# Fitting an antibody to a bacterial YdhG-like protein

A surface that mixes charged and oily side chains is awkward to bind, because its partner must cover the nonpolar parts while compensating polar groups for the water they lose. This site on a bacterial YdhG-like domain-containing protein posed that problem across helix, strand and loop.

Target sequence: MADAKTKPTAASVDEYLASRATAQQLVDCHAIMAICARVTGHPPVMWGPSIVGFGSYSYRYDSGHSGTSCLTGLAVRGKELVVYLMVEDPAQMELLTRLGKHRRTAACLYLKRLADVDTAVLEQLIAASVADLQRRYPGATPA

Starting antibody Fv: VH: EVKLLESGGGLVKPGGSLKLSCTASGIIFSKYTMSWVRQIPEKRLEWVASISHKSVAEYPDSVAGRFTISRDNVRNILYLQMSSLRSEDTALYYCARGIFLDYWGQGTLVTVSS VL: DIVMTQAAFSNPVTLGTSASISCRSTKSVEDLIGFYQVYWYLQKPGQSPQLLIYQGTDRASGVPNRFSSSGSGTDFTLRISRVEAEDVGVYYCAQNVNMPWTFGGGTKLEIK

A model of the two together, with the target as the first chain:
Amino acid sequence: MADAKTKPTAASVDEYLASRATAQQLVDCHAIMAICARVTGHPPVMWGPSIVGFGSYSYRYDSGHSGTSCLTGLAVRGKELVVYLMVEDPAQMELLTRLGKHRRTAACLYLKRLADVDTAVLEQLIAASVADLQRRYPGATPA
Amino acid sequence: EVKLLESGGGLVKPGGSLKLSCTASGIIFSKYTMSWVRQIPEKRLEWVASISHKSVAEYPDSVAGRFTISRDNVRNILYLQMSSLRSEDTALYYCARGIFLDYWGQGTLVTVSS
Amino acid sequence: DIVMTQAAFSNPVTLGTSASISCRSTKSVEDLIGFYQVYWYLQKPGQSPQLLIYQGTDRASGVPNRFSSSGSGTDFTLRISRVEAEDVGVYYCAQNVNMPWTFGGGTKLEIK
């Protein structure tokens, strides 16, 4: 059993959001989901119990390790909204300076409210991350 | 007030069949994932089946092919059809609500014994 | 399947003091975005399980803040500050990051 990675499921996105999101977070989640759907061309699918994912890609490292992930997605975690996206190049770093209030890791962007950020910049960040994954993993699900 | 009430448990011989029911009230049943979880008294809890709001079912290998979960969203009833029963299926069977198993019924006892 | 392991008994505690209950998984229960999908349930004597903590550290509705969960990797702890008589029961950890759902064997909280 080597699979510690989250997989797509048949679970309800609406049930997840109703169980986790405040009324304000729900509005913000739907706005972010609309961006993700537009950028990827895919409907939302639950990945594991807590991630609303869009699209997919398969990866294989030189070591032989392989797996799948969604191209982008979101989650609700306490008072934060989490957007799954990769920030790896100077153009994305520049976009972050114009985004608004956030914190991040290599693979996640954390927002308290969508009103704290420029949604056009957020869409550009998501689009850049998806495009980069599609370039690096040519078998990825098309946008 | 949310209520989940299981019924249909009883004594059955190995190889036999039994159908459990769980009646739900106080919720919009059709919006929830529903699950069966079983427990040998003071022992490990074991997930047995889940069914999504769109009637997509999942099972662990231990019961796959022998148990069938289903739901009646008109009557707000969750079912578990059990067949080819074995002694290791003896347990208290709970129905549980939601993707987090956030509300559990009182359970119905199934005893598989010759 | 991911195995969740708990000791059968906690060290007995005095009312009003803290208790800790440990849980270990055989594999990481971290999801794609770095959250641990660990759940805690309490089964009081004669009752069905009730949800205390879901998706790592979030308390279920009505659960007081003296219950908290922490951990990383494969090791997780439920901490109960100011233990009350009503806290007696068996505590189960669980995961659902890799189906099937799996539960720990339960840890019985004992009061001195």

All structures and binding outcomes here were computed, not measured. Numbering runs sequentially along each chain.

Initially, the heavy chain met the target around Ala10 to Arg20, while the light chain reached Arg20, the Pro49–Ser50 loop and the strands. Each round modified the best design so far and was compared with it.

## Round 1: light-chain p.Asp31Gln

With light-chain p.Asp31Gln, computed binding went down sharply. This CDR-L1 aspartate had hydrogen-bonded to target Ser50 and rested against Ile51. The longer, neutral glutamine may have disrupted that arrangement, but the variant could not be placed reliably. Aspartate stayed.

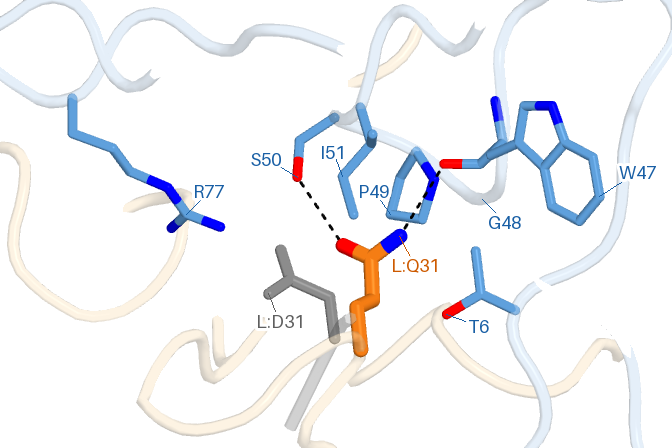
Light-chain p.Asp31Gln, old side chain gray and new orange, with target Trp47, Ser50 and Ile51 in blue. In every panel, a dashed line is a polar contact in that particular model; the text goes by what most predictions agree on, which may be fewer bonds.

## Round 2: heavy-chain p.Tyr32Phe

Heavy-chain p.Tyr32Phe left predicted binding essentially unchanged and was set aside. With or without its hydroxyl, the CDR-H1 ring only grazed target Glu15. Elsewhere, heavy-chain Ile99 lost its backbone hydrogen bond to Glu15, while light-chain Gln55 gained one to the backbone of target Pro49.

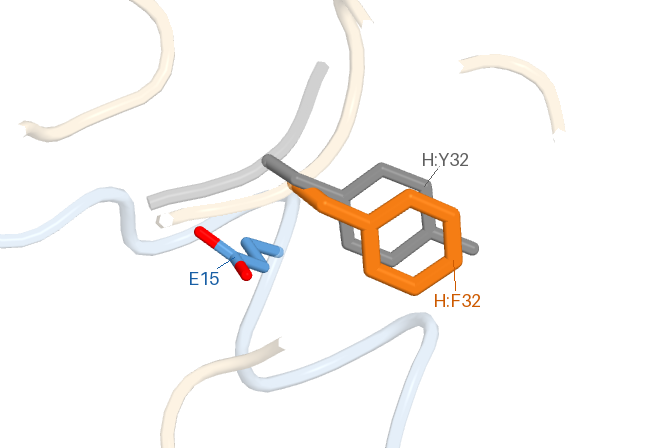
Heavy-chain p.Tyr32Phe beside target Glu15.

## Round 3: light-chain p.Phe35Tyr + p.Asn96Asp

The light-chain pair p.Phe35Tyr + p.Asn96Asp was predicted to bind far worse and was discarded. Phe35 had lain against target Arg77 and Val82, and Asn96 against target Pro49. Burying a new hydroxyl or charge could be costly, but no dependable structure emerged, and neither replacement can be singled out.

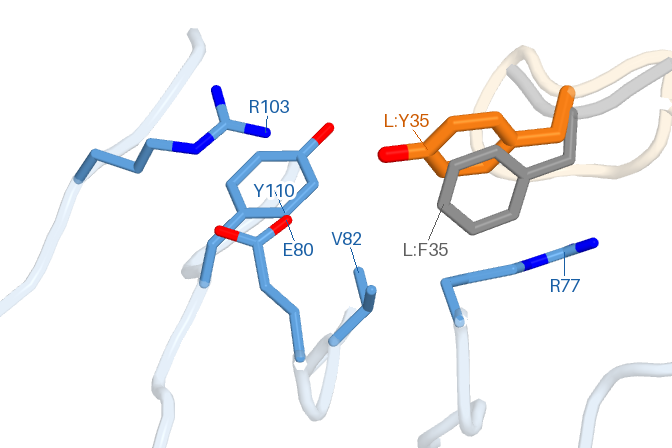
Light-chain p.Phe35Tyr with target Arg77, Val82 and Tyr110.

## Round 4: light-chain p.Lys27Met + p.Leu32Asn

Computed binding held steady with light-chain p.Lys27Met + p.Leu32Asn, so neither was kept. Lys27 had skimmed target Met1, whereas methionine settled against Ala2. Leu32 had contacted target Thr6, Trp47, Ile51 and Ser69; asparagine retained only Thr6, hydrogen-bonding to its backbone and side chain. The new contacts may have offset the lost packing.

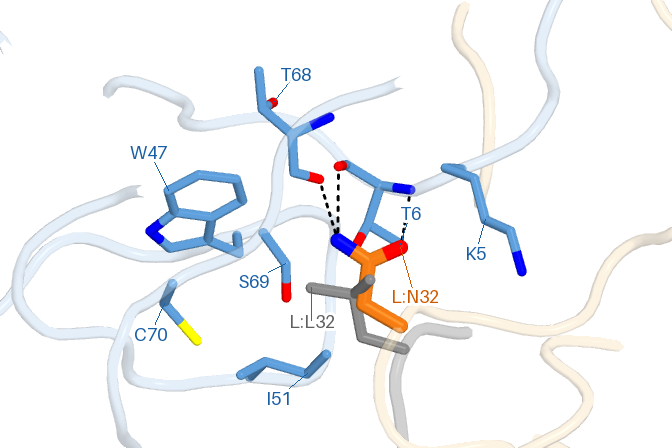
Light-chain p.Leu32Asn with target Thr6, Trp47, Ile51 and Ser69.

## Round 5: heavy-chain p.Tyr32Phe + light-chain p.Gly56Asn

Predicted affinity increased with heavy-chain p.Tyr32Phe + light-chain p.Gly56Asn, and both were carried forward. Phe32 now pressed against target Glu15, which tyrosine had only brushed. Gly56 had grazed target Arg77, but asparagine made no lasting contact. Heavy-chain Ile99 also gained packing with target Pro49, and light-chain Asp58 with target Arg20.

Since phenylalanine alone had made little difference, asparagine or the combination probably mattered, perhaps by adjusting loop shape.

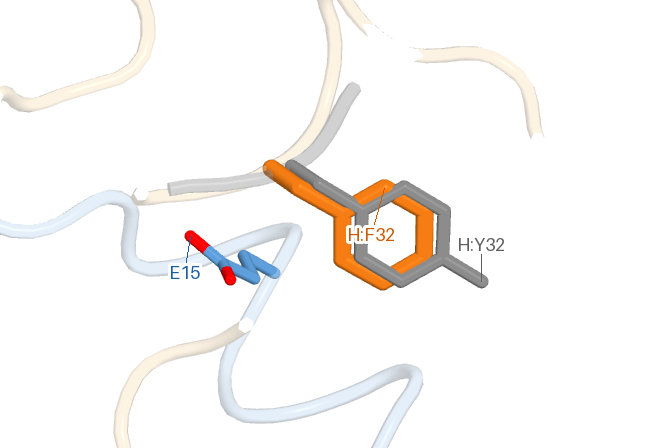
Heavy-chain p.Tyr32Phe and target Glu15.

## Round 6: light-chain p.Ile33Met

Light-chain p.Ile33Met improved predicted binding and was retained. Isoleucine had touched target Ile51, Tyr84 and Cys108. Methionine kept these and added Leu74, Ala75 and Val82. Its longer, unbranched side chain probably spread more fully over this largely nonpolar face of the strands.

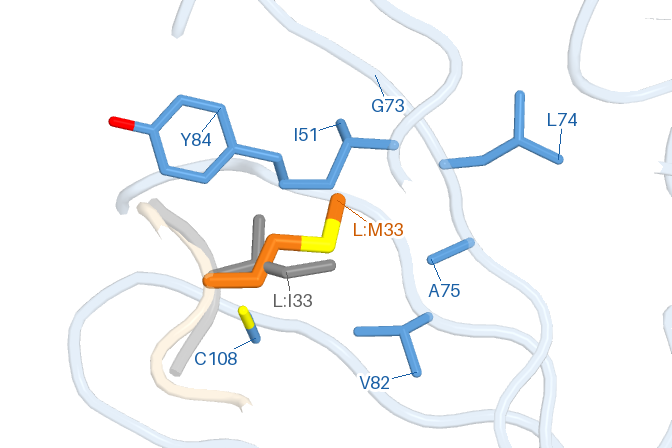
Light-chain p.Ile33Met among target Ile51, Leu74, Ala75, Val82, Tyr84 and Cys108.

## Round 7: light-chain p.Asp31Met + p.Gln55Glu

Predicted affinity decreased steeply with light-chain p.Asp31Met + p.Gln55Glu, and both were dropped. Each original residue had hydrogen-bonded to target Ser50, with Gln55 also bonding to Arg20 and Arg77. The variant's contacts were too uncertain to read. As in round 1, losing the short carboxylate at light-chain position 31 is a plausible cause, although glutamate may have contributed.

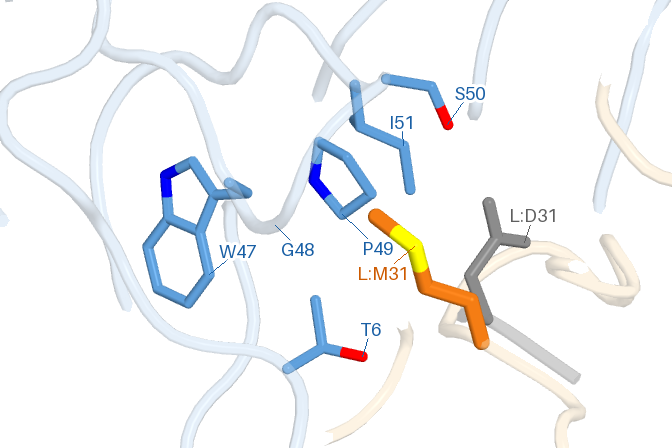
Light-chain p.Asp31Met with target Pro49, Ser50 and Ile51.

## Round 8: heavy-chain p.Asp102Asn

Heavy-chain p.Asp102Asn scored level with the best design so far and was not adopted. Neither residue at this CDR-H3 position consistently reached the target, which may explain why the charge mattered little. Heavy-chain Ile99 lost contact with target Pro49 at no evident cost.

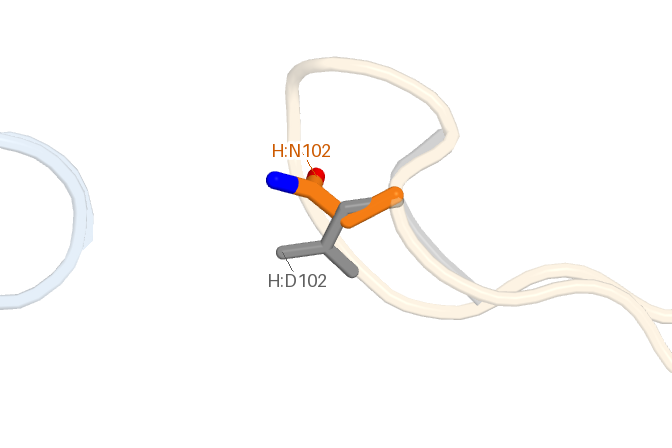
Heavy-chain p.Asp102Asn, with no target residue near enough to draw.

## Round 9: light-chain p.Tyr54Ala

Predicted binding was reduced by light-chain p.Tyr54Ala, so tyrosine remained. This framework residue had leaned on target Arg20 and hydrogen-bonded to it, while alanine made no stable contact. Light-chain Asp58 gained packing against that arginine, apparently too little to replace the ring and its hydroxyl.

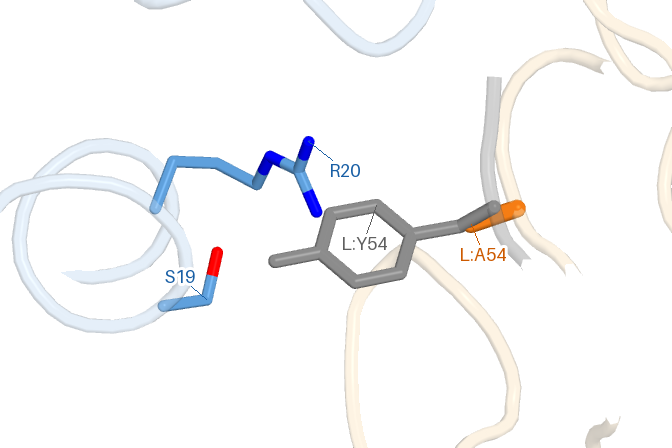
Light-chain p.Tyr54Ala with target Ser19 and Arg20.

## Round 10: heavy-chain p.Ser52Ala

Computed binding went up with heavy-chain p.Ser52Ala, which joined the design. The CDR-H2 serine had sat against target Ala10, and alanine touched it more lightly. The contacts do not explain the gain, though shedding a hydroxyl beside a nonpolar residue might have helped.

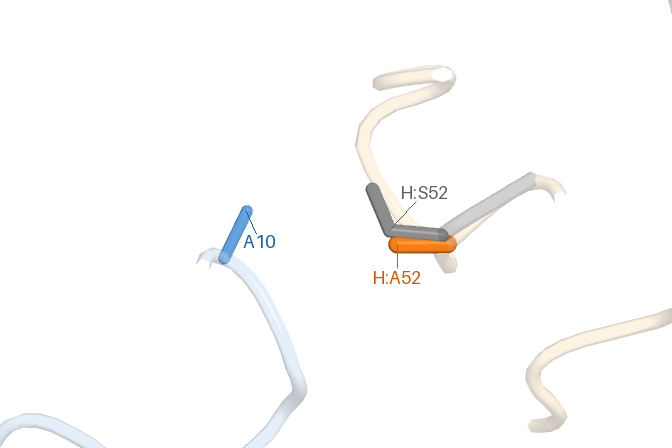
Heavy-chain p.Ser52Ala beside target Ala10.

## Round 11: light-chain p.Ser28Arg

Light-chain p.Ser28Arg scored above the best design so far and was kept. Serine had glancing contact with target Ala2 and Ala4, and arginine with Asp3 and Ala4. Attraction to the negative Asp3 is a possible reason, but no salt bridge appeared in this round.

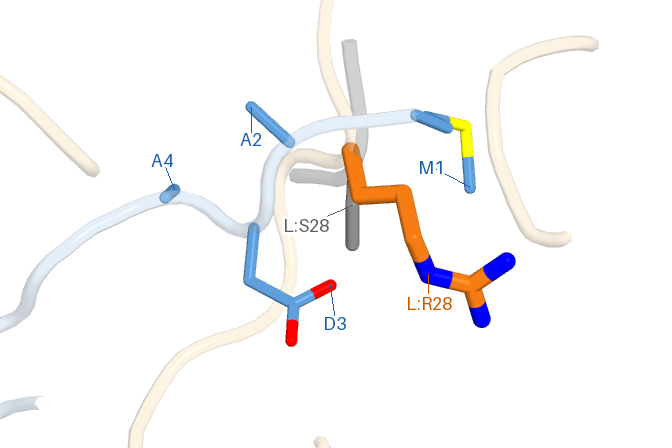
Light-chain p.Ser28Arg with target Met1, Ala2, Asp3 and Ala4.

## Round 12: light-chain p.Phe35Ile

The design with light-chain p.Phe35Ile was predicted to bind worse, and phenylalanine stayed. Isoleucine preserved contact with target Arg77 but lost Val82, suggesting that the broad ring spanned them better. Gains elsewhere, including light-chain Met33 against target Gly73, did not make up the difference.

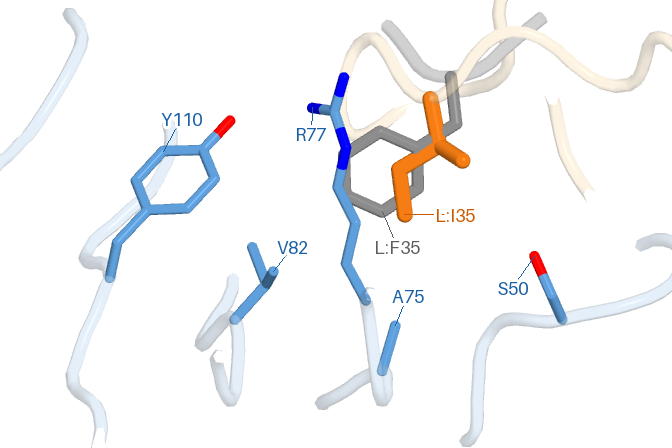
Light-chain p.Phe35Ile with target Arg77, Val82 and Tyr110.

## Round 13: light-chain p.Glu30Ala

Light-chain p.Glu30Ala made little difference to predicted affinity and was left out. Glutamate had only skirted target Ala4, and alanine likewise skirted Ala4 and Thr6, consistent with a peripheral position. Light-chain Thr57 lost its hydrogen bond to target Arg77 without a clear penalty.

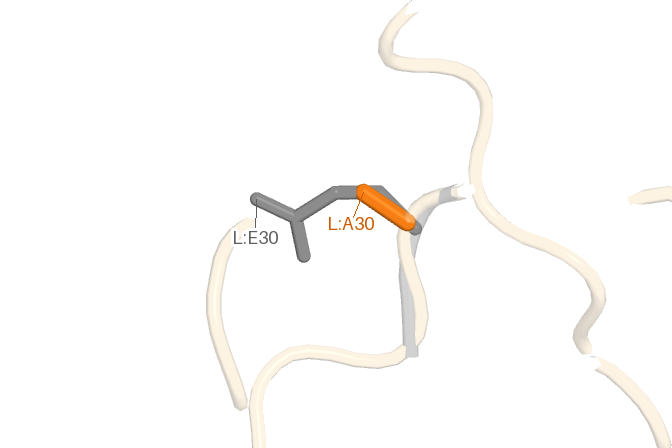
Light-chain p.Glu30Ala, with no target residue within drawing range.

## Round 14: light-chain p.Thr57Asp + p.Pro100Leu

Together, light-chain p.Thr57Asp + p.Pro100Leu increased predicted affinity, and both were adopted. In CDR-L2, threonine's hydrogen bond to target Arg77 gave way to a salt bridge and packing from aspartate. Neither proline nor leucine in CDR-L3 held a target contact. Charge pairing is an appealing explanation, but the replacements were not tested separately.

Elsewhere, heavy-chain Phe32 and Ala52 settled against target Glu15 and Ala10 respectively, while light-chain Lys27 approached the similarly charged target Lys5.

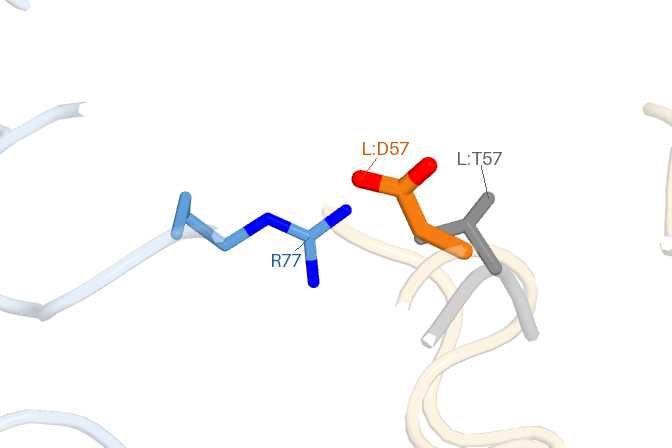
Light-chain p.Thr57Asp beside target Arg77.

## Round 15: light-chain p.Val97Thr

Predicted binding was about the same with light-chain p.Val97Thr, so valine remained. The similarly sized but more polar threonine rested on target Ala4 instead of Lys5. Light-chain Arg28 gained a salt bridge to target Asp3, while packing on target Glu15 and Gly48 was lost. These shifts may have cancelled out.

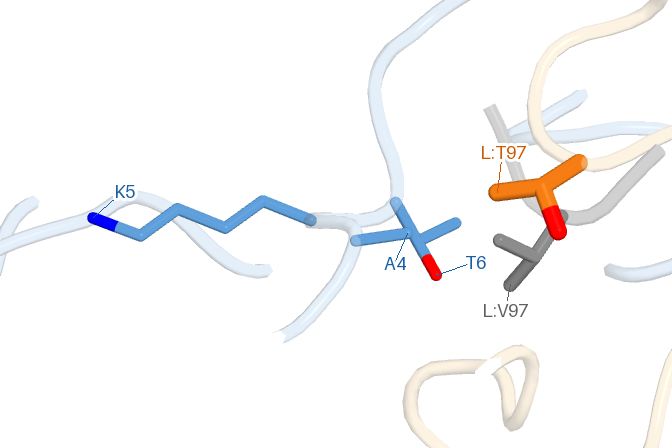
Light-chain p.Val97Thr with target Ala4, Lys5 and Thr6.

## Round 16: light-chain p.Asp58Arg

Light-chain p.Asp58Arg scored far below the best design so far and was rejected. Aspartate had formed a salt bridge with target Arg20 and a hydrogen bond to the backbone of Gly78. The variant had no trustworthy placement, but a bulky positive residue near target Arg20 and Arg77 would probably be repelled.

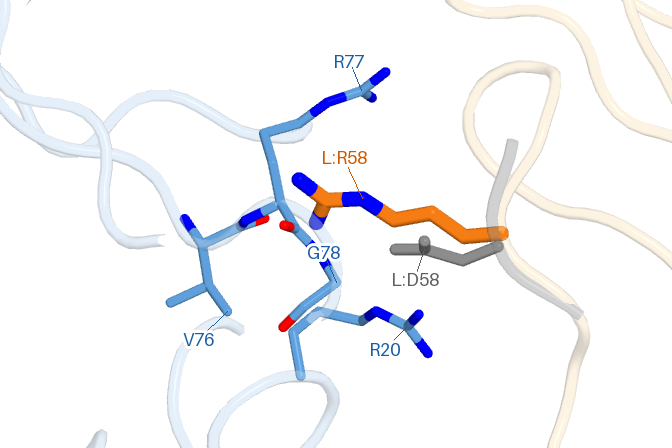
Light-chain p.Asp58Arg laid onto the earlier design's pose, with target Arg20, Arg77 and Gly78.

## The resulting design

The best design overall came from round 14 and was predicted to bind far better than the start, with a confidently modelled interface. It carried heavy-chain p.Tyr32Phe + p.Ser52Ala and light-chain p.Ser28Arg + p.Ile33Met + p.Gly56Asn + p.Thr57Asp + p.Pro100Leu.

Final sequence: VH: EVKLLESGGGLVKPGGSLKLSCTASGIIFSKFTMSWVRQIPEKRLEWVASIAHKSVAEYPDSVAGRFTISRDNVRNILYLQMSSLRSEDTALYYCARGIFLDYWGQGTLVTVSS VL: DIVMTQAAFSNPVTLGTSASISCRSTKRVEDLMGFYQVYWYLQKPGQSPQLLIYQNDDRASGVPNRFSSSGSGTDFTLRISRVEAEDVGVYYCAQNVNMLWTFGGGTKLEIK

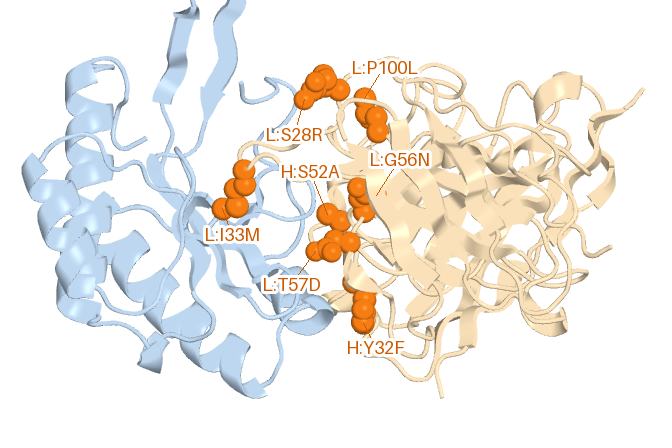
The final complex, target pale blue and binder pale orange, with side chains that differ from the start as orange spheres.

## What this target wants from a binder

Over the target's strands, the predictions favored nonpolar side chains with reach: flexible light-chain Met33 on the patch around Ile51 and Tyr84, and aromatic light-chain Phe35 across Arg77 and Val82. Beside target Ser50, they favored the short, hydrogen-bonding light-chain Asp31.

Around target Arg20 and Arg77, they favored a ring and negative charge, supplied by light-chain Tyr54, Asp58 and possibly Asp57. Heavy-chain Thr33, Ile99 and Phe100 gripped the target's helical stretch from Glu15 to Arg20, but were never varied. Small heavy-chain Ala52 and positive light-chain Arg28 improved computed binding for less obvious reasons.

The predictions argued against replacing light-chain Asp31, removing the rings at light-chain positions 35 and 54, making light-chain positions 35 and 96 more polar together, or reversing the charge of light-chain Asp58.